# Antibody Fv designs against bacterial exodeoxyribonuclease 7 small subunit

Target sequence: MTKKPQRYIDAINEIEQIITEIENNELDVDDLTEKIRRASELLKFCKTKLRATEEEIQKIISDFEEDS

Starting Fv, numbered sequentially along each chain: VH: EVQLVESGAEVKKPGASVKVSCKASGYTFDDYSMHWVRQAPGQRLEWMGWIIPFIGLKKYSQKFQDRVTITRDTSASTAYMELSSLRSEDTAIYYCARGGPIDSSDPPSIFFTYLDYWGQGTLVTVSS VL: QSALTQPASVSGSPGQSITISCTGTSSDFRYGGYVSWFQQHPGKAPKLMLYDVSKRPSGVSSRFSGSKSGNTASLTISGLQAEDEADYYCSSQPKIGSFVFGGGTKLTVL

Structure prediction before any mutation:
Amino acid sequence: MTKKPQRYIDAINEIEQIITEIENNELDVDDLTEKIRRASELLKFCKTKLRATEEEIQKIISDFEEDS
Amino acid sequence: EVQLVESGAEVKKPGASVKVSCKASGYTFDDYSMHWVRQAPGQRLEWMGWIIPFIGLKKYSQKFQDRVTITRDTSASTAYMELSSLRSEDTAIYYCARGGPIDSSDPPSIFFTYLDYWGQGTLVTVSS
Amino acid sequence: QSALTQPASVSGSPGQSITISCTGTSSDFRYGGYVSWFQQHPGKAPKLMLYDVSKRPSGVSSRFSGSKSGNTASLTISGLQAEDEADYYCSSQPKIGSFVFGGGTKLTVL
């Protein structure tokens, strides 16, 4: 079982790799299903990671505005 | 209500480029894939490519990969399709169409999806 | 480039049922269950009528139904009405994220 990524860029690279593998190879239904599930998991990780980063940036902006 | 509103008709000369915009409303733009499909007069629909706006991941049809660029501006909820080196056979109506949600409880719908909402179409005419 | 084969035209009378076929290769239907059907009235954008072979989006009449056997998908419209007169396109997804469309079928309601 592949580990959950810890960095946004690592997840993006793996999604691209998965899409390339599917497009360039004839996969049986089990391999295809596994690849799609992995890609979906990585996309969900990316969404969660980006939202957390946006919240951190917004907090920094809010702290700066309060000091003004 | 989901709406996709495309930019206005364009008239171009051979060799030029065209950029069509598609502004989404009524849903979270980043949560769904976006596709571009064209239809020449009297011809079938022809898929050109797709983008996942959230991460900017895109793939192009092999036919168009050397001439098409699909981009987005997430702050404007807008997707773009640019076709370069235009030829007369590129005269067509260009549609944007919404694909599946990226965090669906049905993971295949991200990639094996359906086009449920379409823009009104942008006529691009290429003539000398 | 691969294309799905549809009859150029079909016709029927109000109240009748008609079926539009959509035939491809095994490669066109490699992933089997990702067949969609689109209705297009003159001068309008396509409208999704069926997806995943037989599923209807919200707001599409139950008069529209779909099936697939082997490499032939079918759209059936029961209780034909004048507003059903349009072009109909099938699609499949032989590769991830991509679509292949049929040549279209002009439905005439006589």

All structures and binding outcomes here are computed predictions, and none has been measured in an assay.

## VH I110Q

Assume VH I110Q is introduced in CDR-H3. Is binding predicted to drop?

Yes, it is predicted to drop. The replacement trades a hydrophobic side chain for a polar amide, but neither Fv can be placed reliably on the target, so no contact explains the loss. The starting Fv remains the working design.

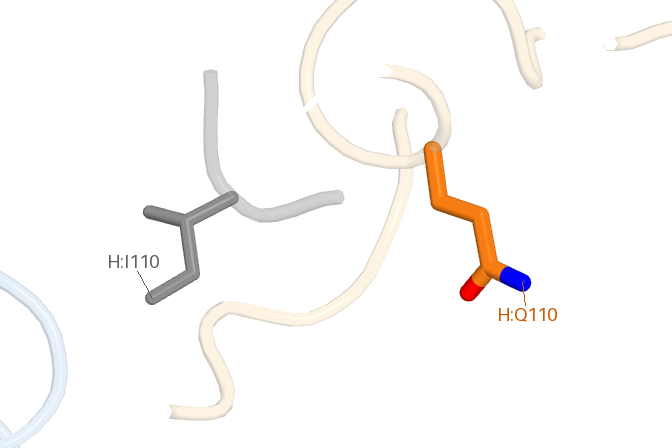
VH I110Q, with the old binder overlaid on the new pose, the old side chain gray and the new one orange; target residues, blue in these close-ups, are too distant to appear. Each close-up shows one of several predicted models, with close polar atoms joined by dashes; some don't hold up in repeat predictions, and the text doesn't count them.

## VH D31E

Does VH D31E, in CDR-H1, strengthen, weaken or preserve predicted binding?

It preserves it, by this estimate. Glutamate keeps the negative charge and reaches slightly farther. The binding position is still uncertain, and with nothing gained, VH Asp31 stays.

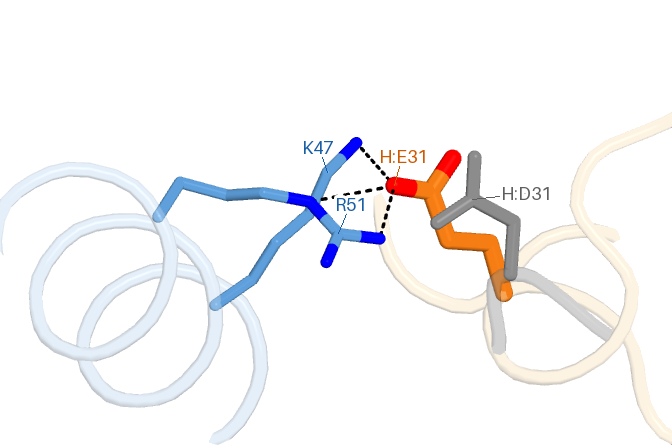
VH D31E with target Lys47 and Arg51.

## VH I55N

Does VH I55N, in CDR-H2, push the computed affinity up or down?

Down. Asparagine is smaller and much more polar than isoleucine, so the position may prefer a hydrophobic side chain, though there is no dependable pose to check this against. The working design keeps VH Ile55.

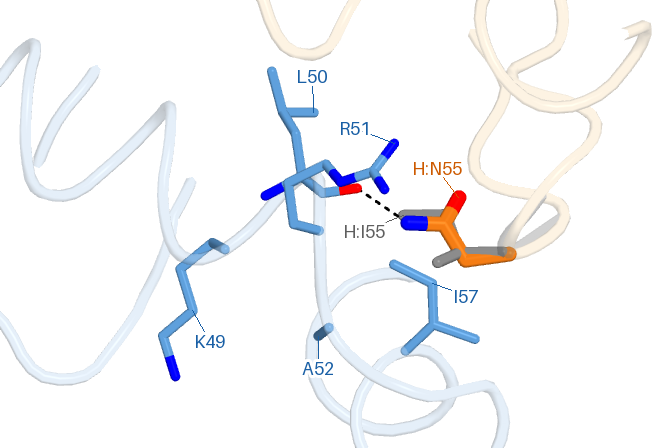
VH I55N with target Lys49, Leu50, Arg51, Ala52 and Ile57, the old binder overlaid on the new pose.

## VH D31N

After VH D31N, is the binder expected to attach better than before?

No, it is expected to attach less well. Asparagine has nearly the shape of aspartate but lacks its charge. Since glutamate is tolerated at this CDR-H1 position, the charge seems to matter more than the length, although the unsettled pose identifies no partner for it. The mutant is dropped.

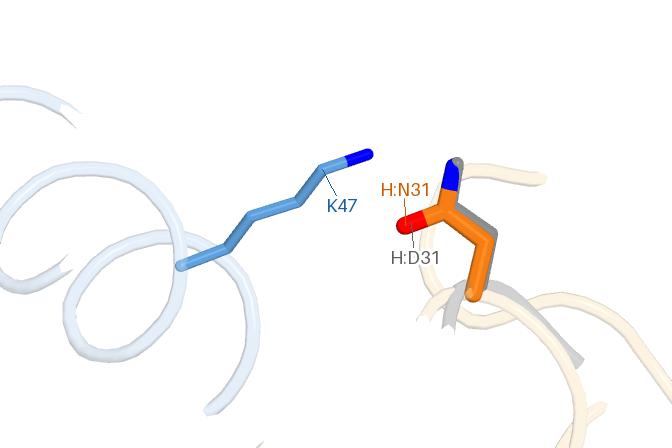
VH D31N with target Lys47.

## VH S104E

Does VH S104E, in CDR-H3, make the binder less effective in the prediction?

No, it is about equally effective. A longer, negatively charged side chain takes the place of a small hydroxyl-bearing one, and the Fv still finds no clear position on the target. VH Ser104 is retained.

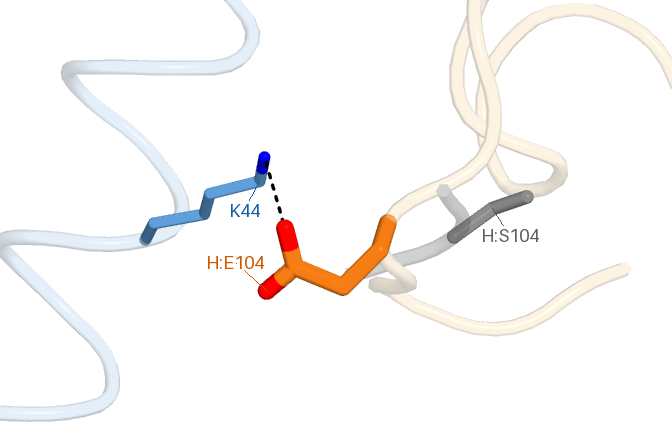
VH S104E with target Lys44.

## VH I55R/VL R30H

Suppose VH I55R/VL R30H is introduced. Is binding predicted to fall?

Yes, it is predicted to fall. CDR-H2 gains a positive charge while CDR-L1 largely loses one. The result fits a hydrophobic preference at VH position 55, but either replacement could be responsible, and the pose is too uncertain to tell. Neither is kept.

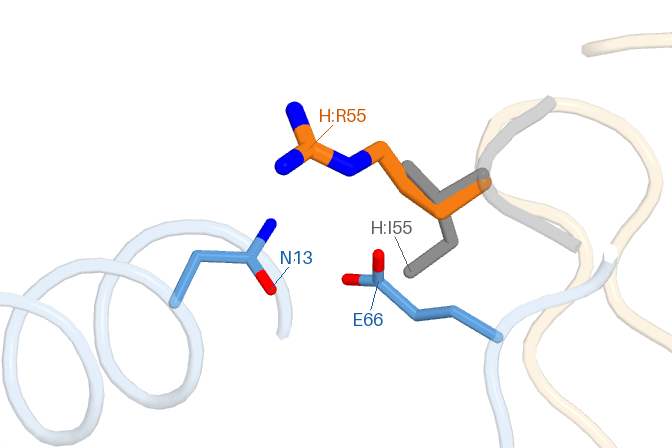
VH I55R with target Asn13 and Glu66, the old binder overlaid on the new pose.

## VH D103R/VL R30K

What is the best estimate for VH D103R/VL R30K: stronger, weaker or unchanged binding?

Weaker, by this estimate. The CDR-H3 replacement reverses a charge, whereas the CDR-L1 replacement conserves one. The reversal is the more drastic chemistry, but this mutant and the previous one both lose VL Arg30, so the cause stays open and no reliable contacts resolve it. The working design is unchanged.

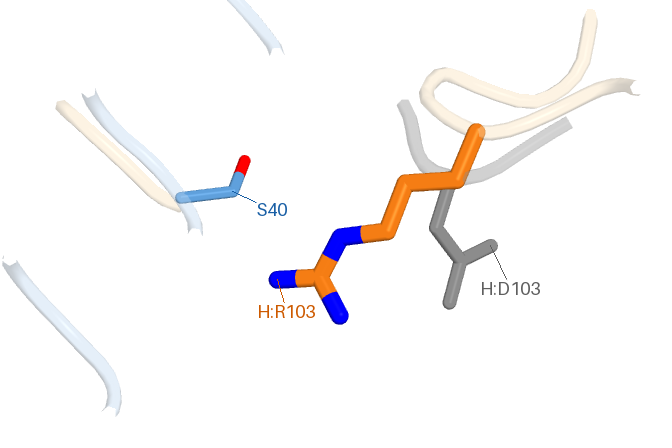
VH D103R with target Ser40, the old binder overlaid on the new pose.

## VH P108Y

Which way does VH P108Y, in CDR-H3, move the predicted affinity?

Up. The Fv now takes a well-defined position, with VH Tyr108 lying against target Thr33 and Ile36 and hydrogen bonding to Thr33. The aromatic ring probably covers this helical surface better than proline can, and removing proline may also free the loop's backbone. This mutant becomes the working design.

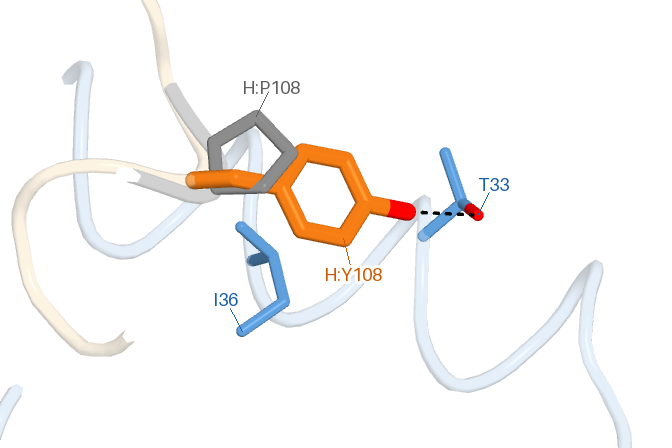
VH P108Y with target Thr33 and Ile36.

## VL Y31V

With VL Y31V in CDR-L1, does the modelled binder attach better?

No, it is modelled to attach less well. VL Tyr31 rests against target Leu32, while valine makes no lasting contact with the target. Valine is hydrophobic enough to suit a leucine but is apparently too short to reach it. The tyrosine stays.

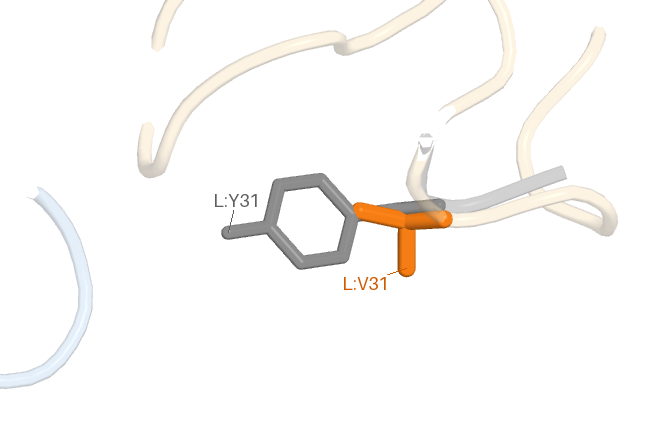
VL Y31V, the old binder overlaid on the new pose, with no target residue near enough to draw.

## VH I110F

Does VH I110F leave the binder less effective, as computed?

No, it is computed to be about as effective. VH Ile110 touches target Ala39 and Leu43, and phenylalanine keeps only Leu43. Elsewhere, VH Ile102 meets target Leu43 and VH Lys59 hydrogen bonds to target Thr20, perhaps offsetting the loss. Together with the earlier glutamine result, this suggests that the position needs hydrophobicity more than a particular shape. The working design keeps isoleucine.

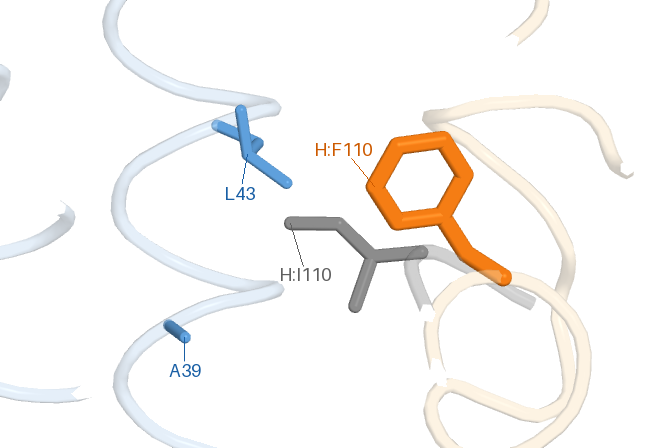
VH I110F with target Ala39 and Leu43.

## VH L57G

Assume VH L57G is made in CDR-H2. Is binding predicted to drop?

Yes, it is predicted to drop sharply. VH Leu57 sits against target Ile19, and with glycine the Fv no longer has a dependable pose. Removing the side chain takes away hydrophobic cover for Ile19 and may loosen the loop as well. The replacement is discarded.

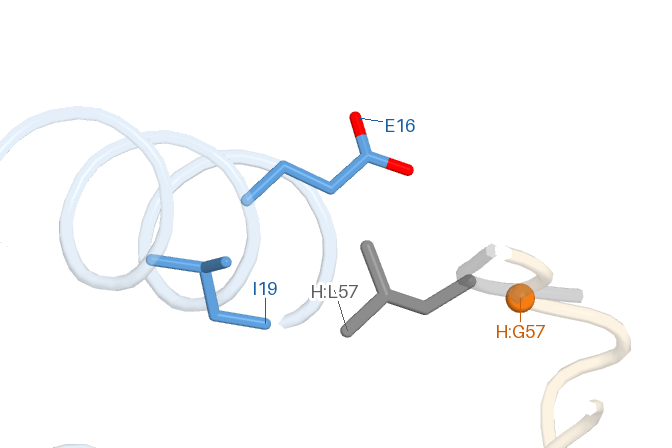
VH L57G with target Glu16 and Ile19.

## VH S104A/Y108R

Is VH S104A/Y108R, in CDR-H3, estimated to strengthen, weaken or preserve binding?

It weakens it greatly, by this estimate, and the pose becomes uncertain. In the working design, VH Ser104 only grazes target Ser40 and Lys44, while VH Tyr108 engages target Thr33 and Ile36. Exchanging that ring for a flexible, charged chain is the likelier cause, though the alanine's effect cannot be separated out. Neither replacement is carried forward.

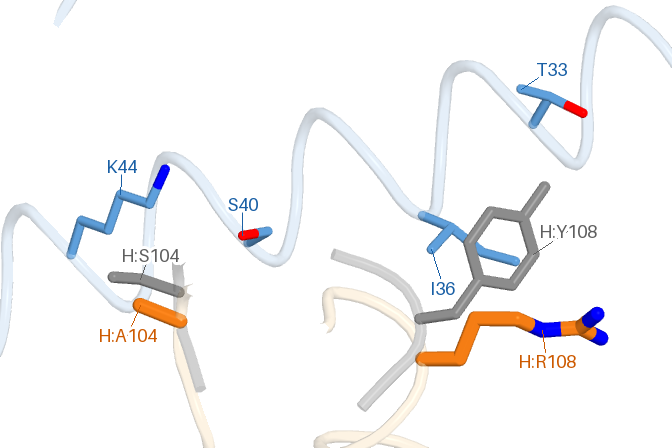
VH S104A/Y108R with target Thr33, Ile36, Ser40 and Lys44.

## VH I55W

Does VH I55W send the predicted affinity up or down?

Down, and by a lot. VH Ile55 nestles against target Ile12, but with tryptophan the Fv loses its defined position. Hydrophobicity alone is evidently not enough. With asparagine and the arginine-containing mutant also faring worse, the site seems to suit a nonpolar side chain of moderate size, so isoleucine stays.

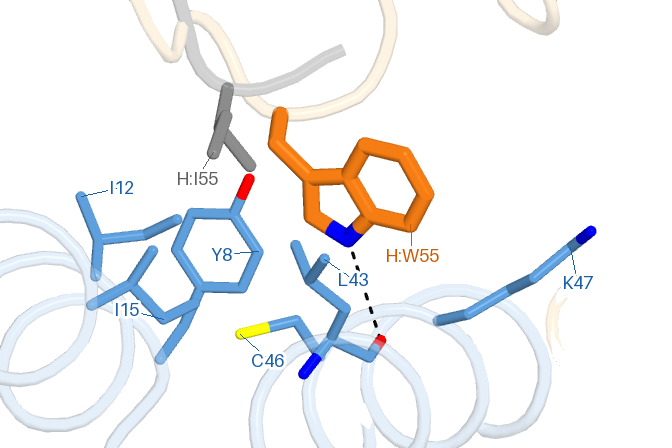
VH I55W with target Tyr8, Ile12, Ile15, Leu43, Cys46 and Lys47.

## VH F54V/F111W

After VH F54V/F111W, is the binder predicted to attach better than before?

Yes, it is predicted to attach better. In CDR-H2, VH Phe54 contacts target Leu43, Cys46, Lys47 and Leu50, of which valine keeps only Lys47. In CDR-H3, VH Trp111 preserves the phenylalanine's contacts with target Ile19, Ile36 and Ala39, extends to Leu43 and hydrogen bonds to Ser40.

Around them, VH Trp50 meets target Ile19, VH Ile102 meets target Leu43, and the VH Pro107 backbone bonds to target Ser40, while VH Tyr108 loses its close packing with target Thr33. Tryptophan's broad ring and NH donor plausibly suit a hydrophobic patch bordered by a serine, but valine could also help by making room. Neither is tried alone, and both enter the working design.

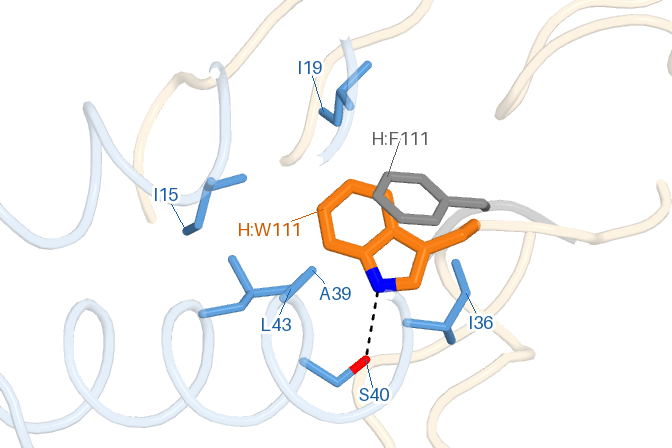
VH F111W with target Ile15, Ile19, Ile36, Ala39, Ser40 and Leu43.

## VH Y108F

Does VH Y108F reduce the binder's predicted effectiveness?

No, it stays about level. Phenylalanine gives up the hydrogen bond to target Thr33 but lies against both Thr33 and Ile36, and VH Asp103 gains a salt bridge with target Lys47. Set beside the proline and arginine results, this suggests that the ring matters more than its hydroxyl. The working design retains VH Tyr108.

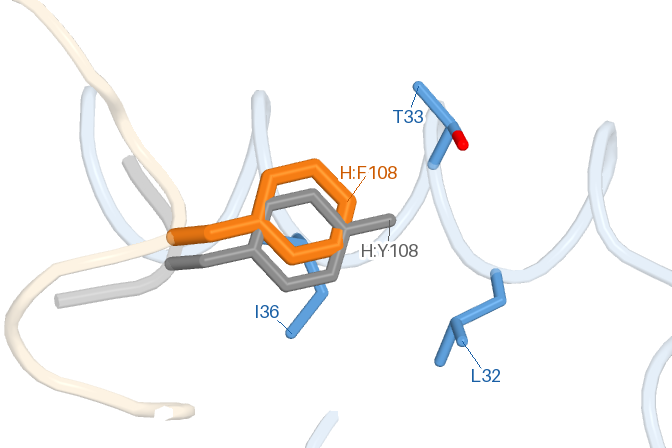
VH Y108F with target Leu32, Thr33 and Ile36.

## VL G97S

Suppose VL G97S is introduced in CDR-L3. Is binding predicted to drop?

No, it is predicted to rise. VL Gly97 has no consistent target contact, whereas serine hydrogen bonds to target Glu23 through both its backbone and its side chain. A small donor seems well matched to this carboxylate.

The interface also shifts. VH Lys59 moves its salt bridge from target Glu23 to Glu16, and VH Tyr108 gains contact with target Leu32 and a hydrogen bond to the Thr33 backbone. VH Trp50 loses touch with target Ile19, as does VH Leu57 with target Glu16. The serine is kept.

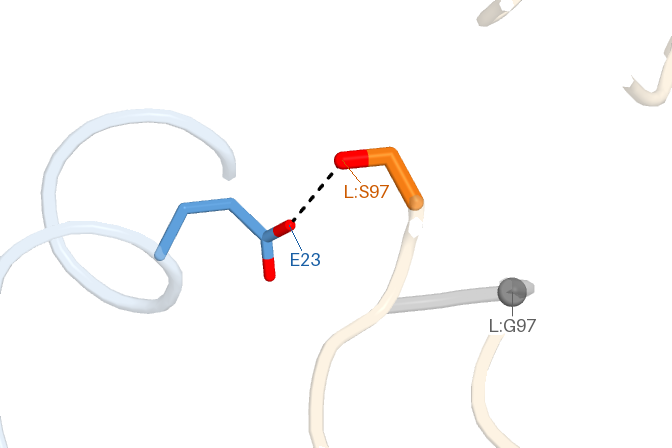
VL G97S with target Glu23, the old binder overlaid on the new pose.

## What does this target want from a binder?

The best design carries VH F54V/P108Y/F111W and VL G97S. It is predicted to bind far better than the starting Fv, with a confidently modelled interface.

Its sequence: VH: EVQLVESGAEVKKPGASVKVSCKASGYTFDDYSMHWVRQAPGQRLEWMGWIIPVIGLKKYSQKFQDRVTITRDTSASTAYMELSSLRSEDTAIYYCARGGPIDSSDPYSIWFTYLDYWGQGTLVTVSS VL: QSALTQPASVSGSPGQSITISCTGTSSDFRYGGYVSWFQQHPGKAPKLMLYDVSKRPSGVSSRFSGSKSGNTASLTISGLQAEDEADYYCSSQPKISSFVFGGGTKLTVL

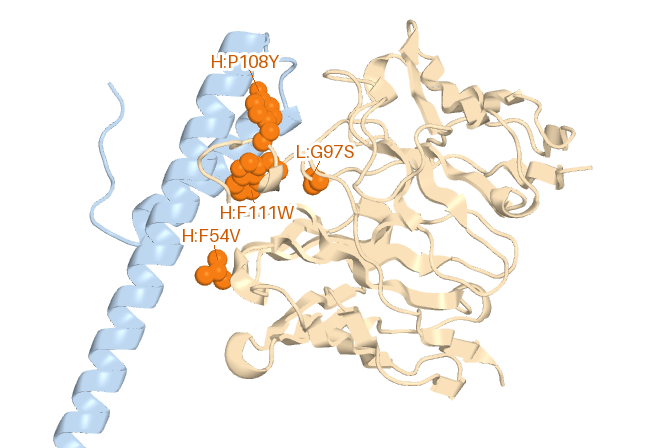
The whole final complex, with the target pale blue, the binder pale orange and the side chains that differ from the start as orange spheres.

The predictions favor hydrophobic cover for the target's helices, led by CDR-H3. An aromatic ring at VH 108 covers target Leu32, Thr33 and Ile36, and VH Trp111 spans target Ile19, Ile36, Ala39 and Leu43 while bonding to Ser40. VH Ile52, Ile102 and Ile110 gather around target Leu43, and VH Pro107 and Phe112 add cover for target Ile36. A medium-sized aliphatic side chain at VH 55 fits among target Tyr8, Ile12, Leu43, Cys46 and Leu50.

Around this core, they favor matched polar groups: an acid at VH 31 for target Lys47, and a small donor at VL 97 for target Glu23, which the backbones of VL Lys95 and Ile96 also engage. VH Lys59 pairs with target Glu16, and VH Ser104 with target Lys44. A long aromatic at VL 31 reaches target Leu27 and Leu32 and bonds to the backbone of Asn25 and Leu27.

The predictions disfavor polar side chains at VH 55 or 110, excess bulk at VH 55, a neutral amide at VH 31, glycine at VH 57 and a short side chain at VL 31. Arginine at VH 55, 103 or 108 and the loss of VL Arg30 are also suspect, though each appears only alongside another replacement.